User: The target is the phage gp6-like head-tail connector protein from Bacillaceae.

Target sequence: METKTMLKEVKQYLRIEEDWTEEDQLIESMIEAGKIFIKQSTGKAFNEQNDLHKLCLSLYVAHNYENRDTYTLDKHKDLSFSLANMLTLIKYGSDENEDSQDD

Starting minibinder sequence: SAIRRLMREFLEMTDRNIEANTDHLDAVRTILRNLFGMLEYFQEERDELRAAGDDPEGLQEARDMIALLRRVIRRVQRHIRRLEREQANN

Here is the predicted structure of the unmutated complex.
Amino acid sequence: METKTMLKEVKQYLRIEEDWTEEDQLIESMIEAGKIFIKQSTGKAFNEQNDLHKLCLSLYVAHNYENRDTYTLDKHKDLSFSLANMLTLIKYGSDENEDSQDD
Amino acid sequence: SAIRRLMREFLEMTDRNIEANTDHLDAVRTILRNLFGMLEYFQEERDELRAAGDDPEGLQEARDMIALLRRVIRRVQRHIRRLEREQANN
Repeated sequence: METKTMLKEVKQYLRIEEDWTEEDQLIESMIEAGKIFIKQSTGKAFNEQNDLHKLCLSLYVAHNYENRDTYTLDKHKDLSFSLANMLTLIKYGSDENEDSQDD
Repeated sequence: SAIRRLMREFLEMTDRNIEANTDHLDAVRTILRNLFGMLEYFQEERDELRAAGDDPEGLQEARDMIALLRRVIRRVQRHIRRLEREQANN
């Protein structure tokens, strides 16, 4: 049976319909690259139960997805401030689900 | 854009959770420095959109982001002062 997946959540952020699966394999490869990126940048394995980890991964994937056609034409604008802060909080923050609260 | 929505969600999460997330003073100071960089970026965007005058939704979004950033900056500054007091007492 299904568990929560990053693919579904990332597609929601990208406003891609769930039944539009044509790019699922591409997005999944970006998700795996993002998990590796987080591990290399912070020393911590991706934790899908941690909302900050999921948000950081989603930002990484959204960036690569939106820029997939502009390989060399790149601008590290407001993204690098946000990504740097997410990685800093992952690296030095609690590895618990402290930000998971009921709505 | 997806990136902007994710940035807003991160700022709101930071506003809720920074005080419980980390007590590493230098890391929180780095967070604050980057938040000021973001604030400056969106202030410039607001000024450009205001001068162009042709994108009222974009202008409002920049204003909302600036307000959110100021709120988060105040929260993070308070946390830094709290951590500095704890360090001085130990």

Advisor: Every structure and binding outcome here is predicted by computation, and none is measured.

User: What happens with binder Thr22 to Trp?

Advisor: Predicted binding is about the same, so the starting design stays. In the loop between the binder's helices, Thr22 hydrogen-bonds to the backbone of target Tyr92. Trp instead bonds to the backbone of target Leu89 and lies against target Leu52, Leu89, Tyr92 and Gly93. Binder Asn21 and Phe10 lose contacts, which may offset that gain.

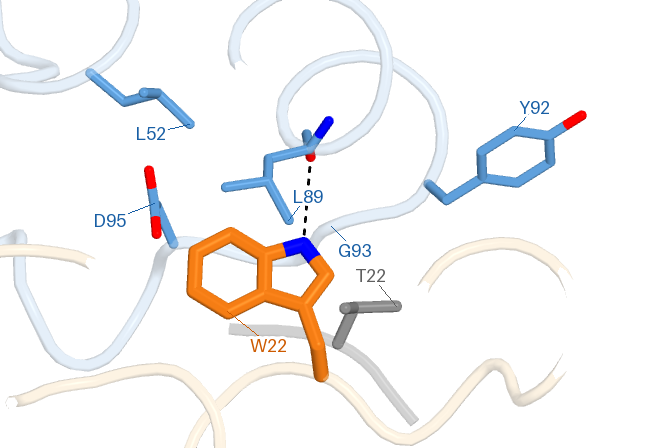
Binder Thr22 to Trp, with the old side chain gray, the new one orange, and target Leu52, Leu89, Tyr92 and Gly93 blue. The close-ups each come from a single predicted structure, whose polar contacts are dashed; the text counts only contacts that most of the models share.

User: What about binder Met7 to Arg?

Advisor: This variant is predicted to bind more weakly and is dropped. Met7, on the first helix, rests against target Asp78 and Ser82. Arginine could in principle pair with the aspartate, but the variant has no reliable placement on the target, so the cause is unclear.

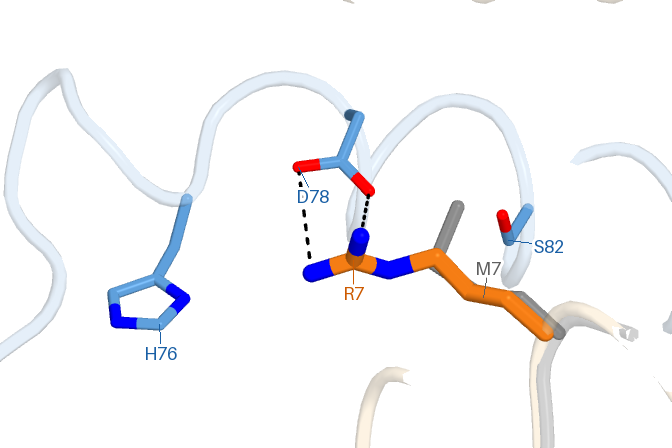
Binder Met7 to Arg, near target His76, Asp78 and Ser82.

User: And binder Phe10 to Leu together with Arg16 to Asn?

Advisor: The pair is predicted to destabilize the complex greatly, and neither edit is kept. On the first helix, Phe10 sits among target Leu52, Leu55, Asn85, Met86 and Leu89, while binder Arg16 has no steady partner. Losing the ring from that largely hydrophobic patch is the likelier cause, though the edits come together and the new binding geometry is uncertain.

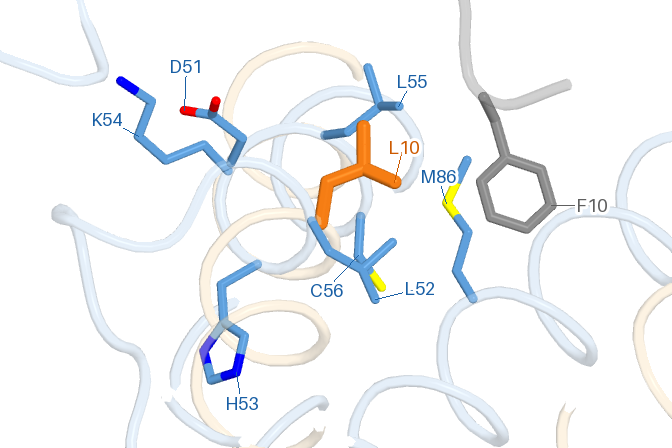
Binder Phe10 to Leu, overlaid on the earlier design's pose beside target Leu52, Leu55 and Met86.

User: How does binder Ile31 to Val fare?

Advisor: It is predicted to bind much more tightly and becomes the best design so far. Both residues at this second-helix position touch target Asn85, Thr88 and Leu89 and make a backbone hydrogen bond to that Asn85. The new contact is between binder Ile18 and target Leu89. Valine is one carbon smaller, which may let the binder settle closer around that leucine.

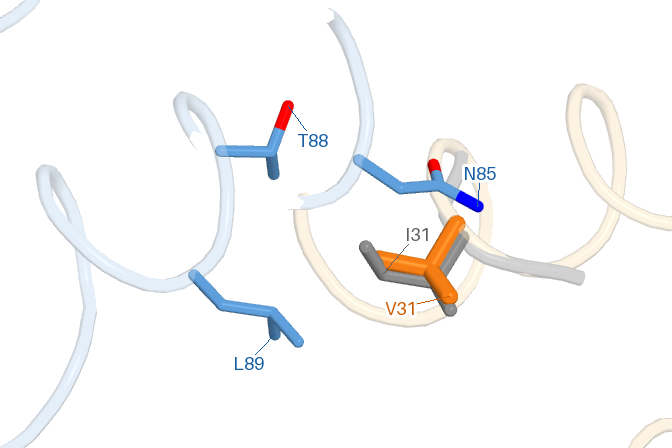
Binder Ile31 to Val, facing target Asn85, Thr88 and Leu89.

User: With Val31 in place, what do binder Leu6 to Ile and Leu35 to Thr do?

Advisor: Together they are predicted to stabilize the complex, and both carry forward. On the first helix, Ile6 meets target Tyr13, Ser58 and Leu59, as leucine does. On the second, Leu35 only grazes target Asn85, whereas Thr35 hydrogen-bonds to it. A small hydroxyl side chain plausibly suits that amide, but neither edit can take the credit alone.

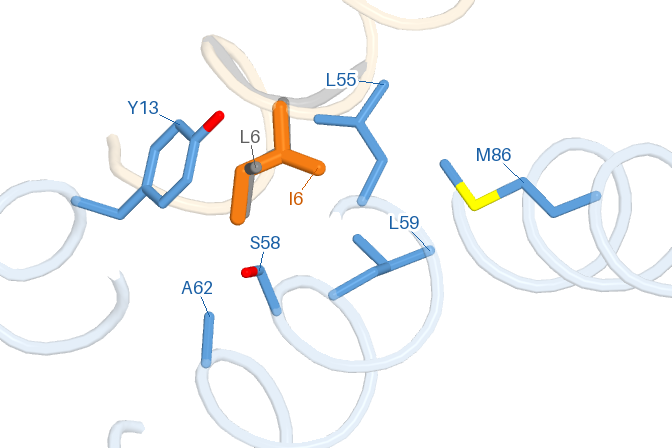
Binder Leu6 to Ile, among target Tyr13, Leu55, Ser58 and Leu59.

User: What about binder Arg4 to His with Phe42 to Lys?

Advisor: Predicted binding hardly changes, so neither is adopted. Arg4 on the first helix forms a salt bridge with target Asp78, which histidine gives up. On the second helix, Lys42 replaces the ring's contact with that same aspartate by a salt bridge. One charge pair seems to substitute for the other.

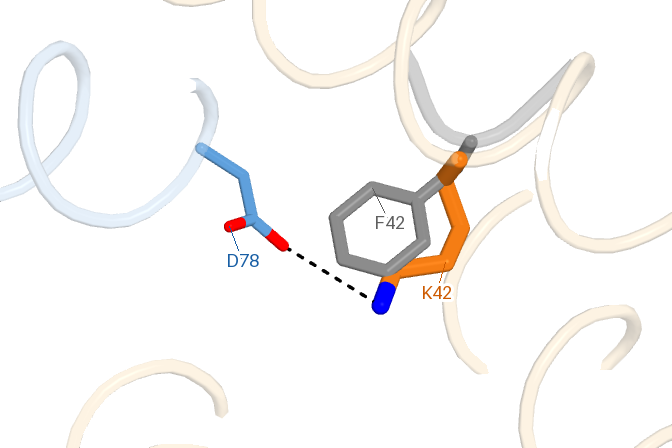
Binder Phe42 to Lys, beside target Asp78.

User: What does binder Thr22 to Ser do?

Advisor: The edit is predicted to destabilize the complex, so Thr22 stays. Serine retains a hydroxyl but loses the bond to the backbone of target Tyr92, and binder Asn21 slips off target Leu89. The loop apparently needs a hold here, which threonine and tryptophan supply in different ways.

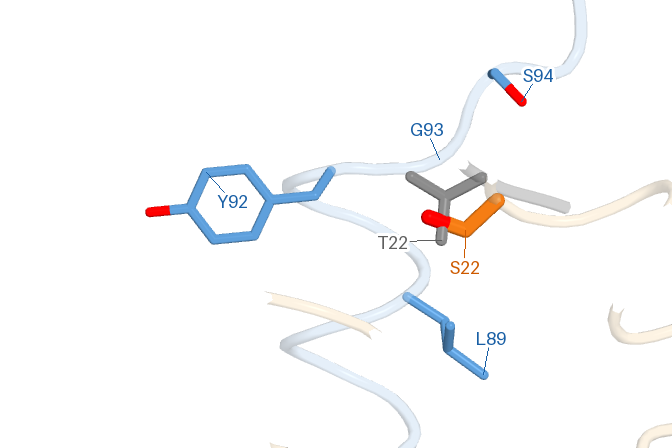
Binder Thr22 to Ser, near target Leu89, Tyr92, Gly93 and Ser94.

User: And binder Ile18 to Arg with Tyr41 to Arg?

Advisor: This variant is predicted to bind far more weakly and is set aside. Ile18 on the first helix touches target Leu89, and Tyr41 on the second lies against target Lys77 and Asp78. A charge beside the leucine could be costly, but no dependable arrangement emerges to show which edit matters.

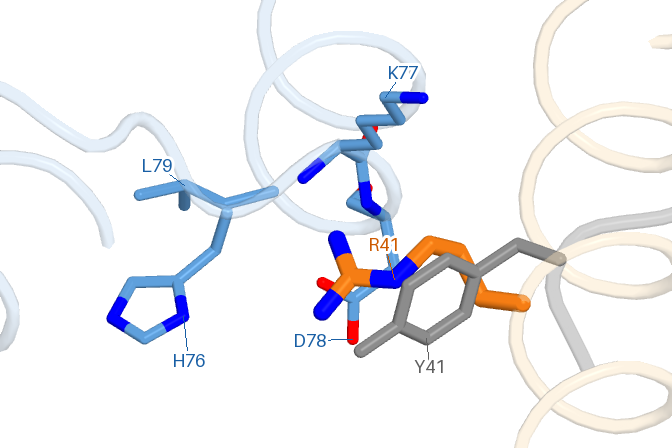
Binder Tyr41 to Arg, overlaid on the earlier design's pose near target Lys77 and Asp78.

User: How about binder Ile18 to Ala with Asn34 to Gln?

Advisor: These are predicted to destabilize the complex severely, so both are dropped. Alanine may be too short to reach target Leu89. Binder Asn34, on the second helix, touches target Phe81 and hydrogen-bonds to target Asn85, and a longer amide might overshoot. Both ideas are inferences, since the variant cannot be placed with confidence.

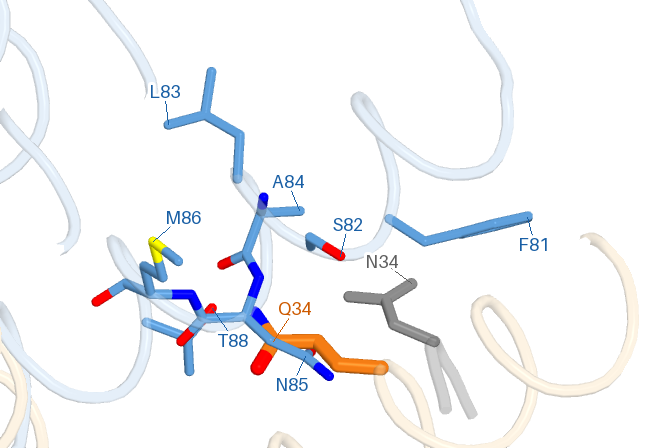
Binder Asn34 to Gln, overlaid on the earlier design's pose beside target Phe81 and Asn85.

User: What if binder Met7 to Arg comes with Tyr41 to Glu?

Advisor: The combination is predicted to bind much more weakly and is not kept. Both original residues contact target Asp78. Arg7 is already unfavorable in the starting design, and Glu41 may add repulsion from the aspartate, although the modelled complex is too uncertain to confirm it.

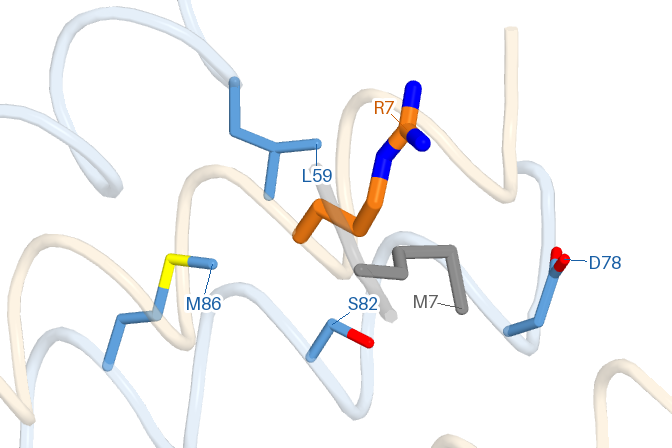
Binder Met7 to Arg, overlaid on the earlier design's pose near target Leu59, Asp78, Ser82 and Met86.

User: What happens with binder Ile6 to Gln?

Advisor: It is predicted to destabilize the complex greatly, so Ile6 stays. Glutamine still reaches target Tyr13, Ser58 and Leu59 and adds target Leu55, while binder Glu9 stops leaning on that tyrosine. Burying a polar amide among leucines probably carries a cost that leucine and isoleucine avoid.

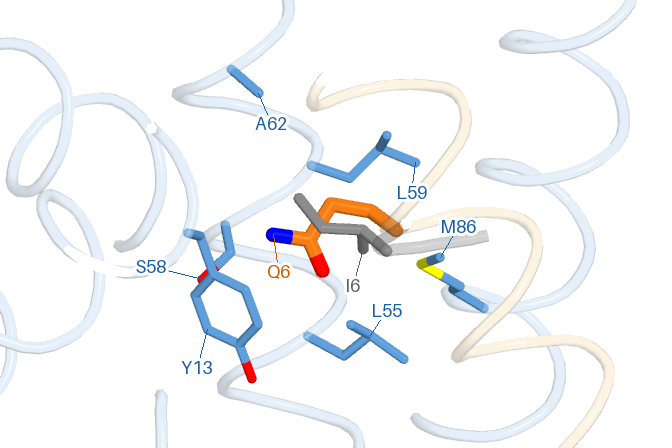
Binder Ile6 to Gln, among target Tyr13, Leu55, Ser58 and Leu59.

User: And binder Thr35 to Tyr?

Advisor: The variant is predicted to bind more weakly, and Thr35 remains. Tyrosine only brushes target Asn85, losing the hydrogen bond. Nearby contacts shift too: binder Ile18 leaves target Leu89 as binder Asn17 moves onto it, and the backbone bond to target Ser94 passes from binder Asn21 to Ala20. The bulky ring may nudge the binder out of position.

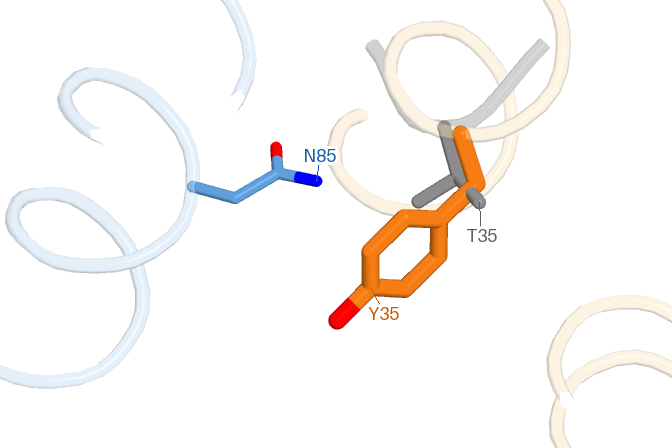
Binder Thr35 to Tyr, beside target Asn85.

User: What about binder Phe10 to Gly with Ala51 to Glu?

Advisor: This pair is predicted to bind far more weakly and is discarded. Phe10 fills the space among target Leu52, Asn85, Met86 and Leu89, whereas glycine scarcely reaches the target and also tends to loosen helices. Binder Ile18 and Asn21 both come off target Leu89. Position 51, on the binder's second helix, has no steady contact either way, so the missing ring is the likelier cause.

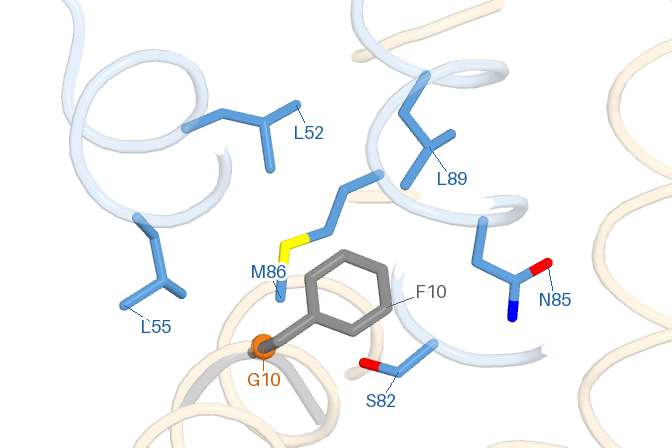
Binder Phe10 to Gly, facing target Leu52, Leu55, Asn85, Met86 and Leu89.

User: How does binder Tyr41 to Phe compare?

Advisor: The complex is predicted to be about as stable as before, and Tyr41 stays. Phenylalanine keeps the contact with target Asp78 but loses target Lys77, suggesting that the hydroxyl and the lysine contact contribute little.

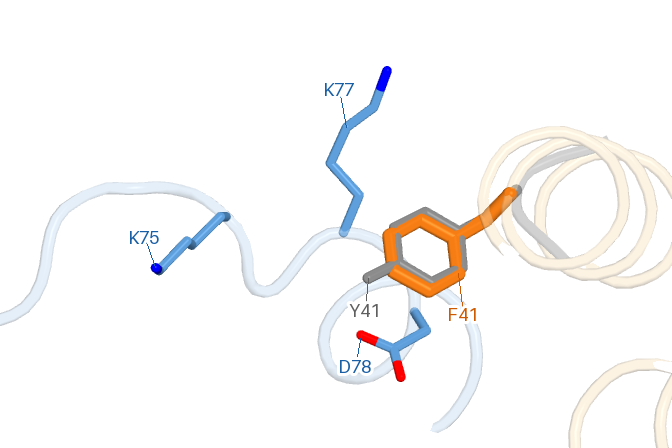
Binder Tyr41 to Phe, near target Lys75, Lys77 and Asp78.

User: And binder Met13 to Ile with Met38 to Leu?

Advisor: They are predicted to destabilize the complex, so neither carries forward. Met13 on the first helix spans target Asp51, Leu52 and Leu55, while isoleucine reaches only the last. On the second helix, Leu38 keeps target Phe81 but trades target Ser82 for Asp78. The shorter reach of Ile13 may matter, though the two effects cannot be separated.

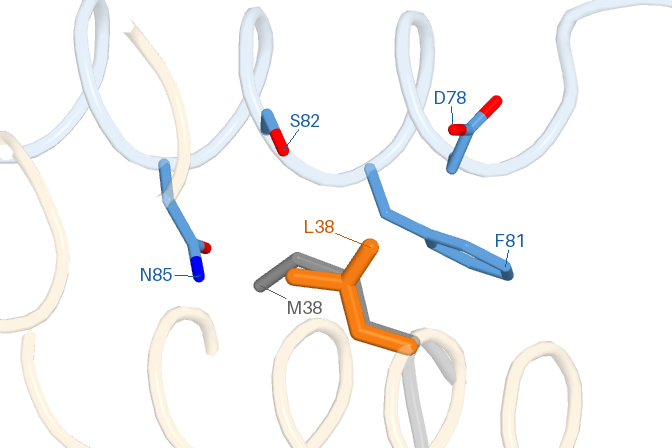
Binder Met38 to Leu, beside target Asp78, Phe81 and Ser82.

User: What does binder Asn21 to Tyr do?

Advisor: With this edit the binder is predicted to bind much more weakly, so Asn21 stays. At the end of the first helix, it touches target Leu89 and shares a backbone-to-backbone hydrogen bond with target Ser94. A large ring may disturb that fit, but there is no trustworthy bound structure to inspect.

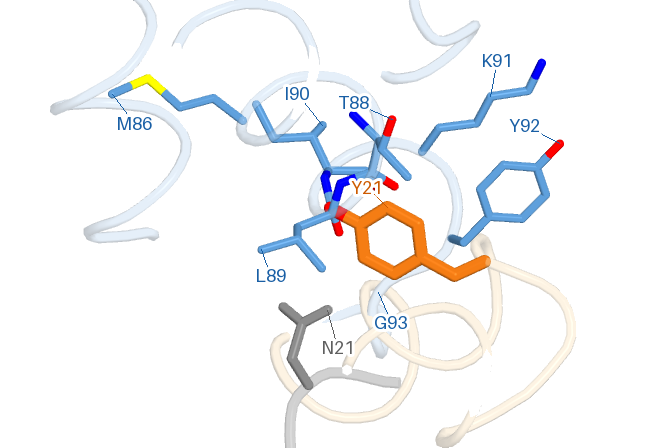
Binder Asn21 to Tyr, overlaid on the earlier design's pose near target Leu89, Tyr92 and Gly93.

User: What if binder Asn21 to Tyr is paired with Met38 to Arg?

Advisor: The pair is predicted to bind more weakly than the best design so far and is not adopted. Tyr21 touches target Leu89 but lacks the bond to target Ser94. Arg38 keeps target Phe81, leaves target Ser82 and forms a salt bridge with target Asp78, which may explain why the loss is smaller than with Tyr21 alone.

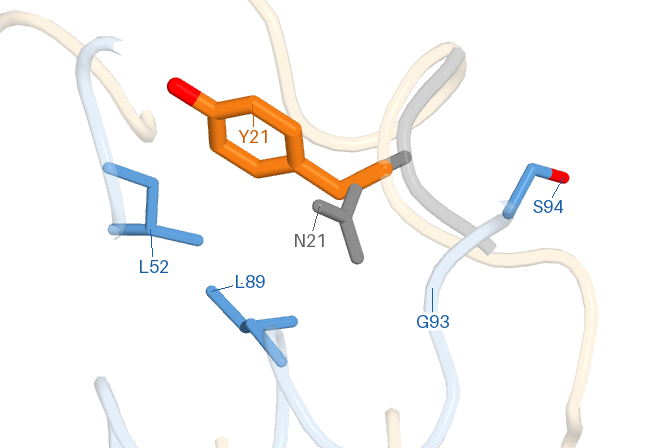
Binder Asn21 to Tyr, beside target Leu52, Leu89, Gly93 and Ser94.

User: How about binder Ile3 to Glu with Met38 to Asp?

Advisor: This variant is predicted to bind more tightly and becomes the best design so far. Early in the first helix, Ile3 touches target Leu59, Ala62, His63 and Glu66. Glu3 keeps the leucine and histidine contacts and hydrogen-bonds to the histidine, despite the like charge of target Glu66 nearby. Binder Asp38 stays against target Phe81 and gains a hydrogen bond to target Ser82. The new bonds may outweigh the lost packing, including that of binder Met7 and Phe42 on target Asp78, but neither edit is tested alone.

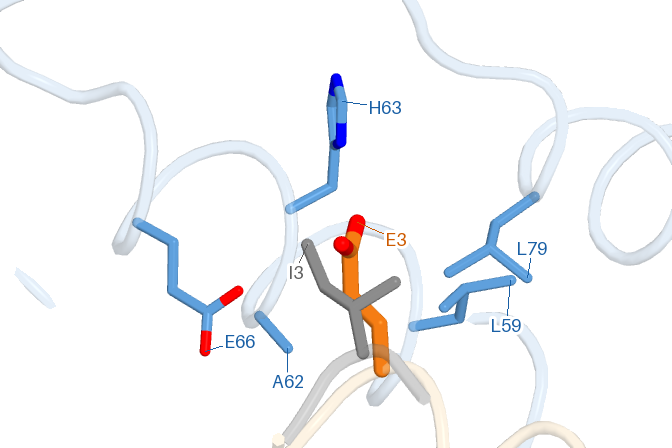
Binder Ile3 to Glu, among target Leu59, Ala62, His63 and Glu66.

User: And binder Glu9 to Asp with Asn21 to Met?

Advisor: These edits are predicted to destabilize the complex greatly and are dropped. Glu9 on the first helix hydrogen-bonds to target Tyr13 and touches target Leu55, and aspartate may fall short. Met21 might disrupt the backbone bond to target Ser94. The variant's placement is unresolved, so either could be responsible.

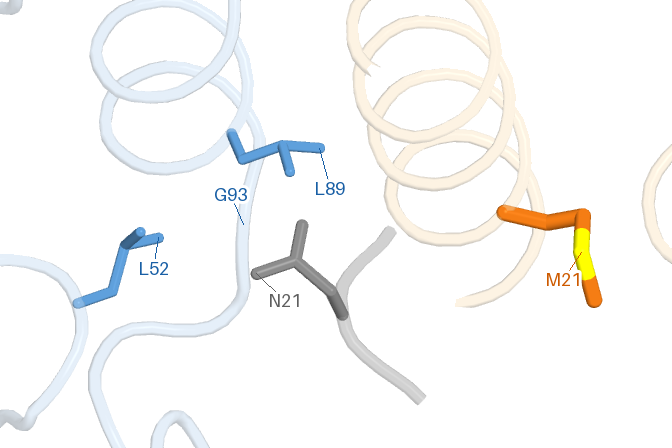
Binder Asn21 to Met, overlaid on the earlier design's pose near target Leu52, Leu89 and Gly93.

User: Which design is best overall?

Advisor: It carries binder Ile3 to Glu, Leu6 to Ile, Ile31 to Val, Leu35 to Thr and Met38 to Asp. It is predicted to bind much more tightly than the start, with a confidently modelled interface.

Its sequence is: SAERRIMREFLEMTDRNIEANTDHLDAVRTVLRNTFGDLEYFQEERDELRAAGDDPEGLQEARDMIALLRRVIRRVQRHIRRLEREQANN

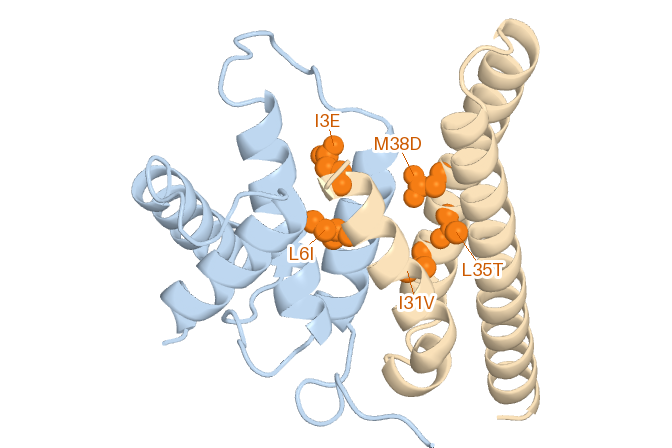
The whole final complex, with the target pale blue, the binder pale orange and side chains that differ from the start as orange spheres.

User: What does this target want from a binder?

Advisor: The predictions favor hydrophobic side chains against target Leu52, Leu55, Leu59, Met86 and Leu89. On the binder, that means isoleucine or leucine at 6, the ring of Phe10, the long Met13, Ile18 and a compact Val31, the clearest gain from a single edit.

Around that core they favor hydrogen bonds: binder Glu9 to target Tyr13, binder Asn34 and Thr35 to target Asn85, and binder Asn21 and Thr22 to the backbone of target Ser94 and Tyr92, respectively. Binder Glu3 and Asp38 are favored as a pair, bonding to target His63 and Ser82. Binder position 41 accepts tyrosine or phenylalanine, and 22 tolerates tryptophan.

On the binder, the predictions argue against glutamine at 6, arginine at 7, serine at 22 and bulky tyrosine at 21 or 35. Less certainly, because those edits come in pairs, they also disfavor shortening Glu9, Phe10 or Met13, lengthening Asn34, shrinking Ile18, and placing a charge at 18 or 41.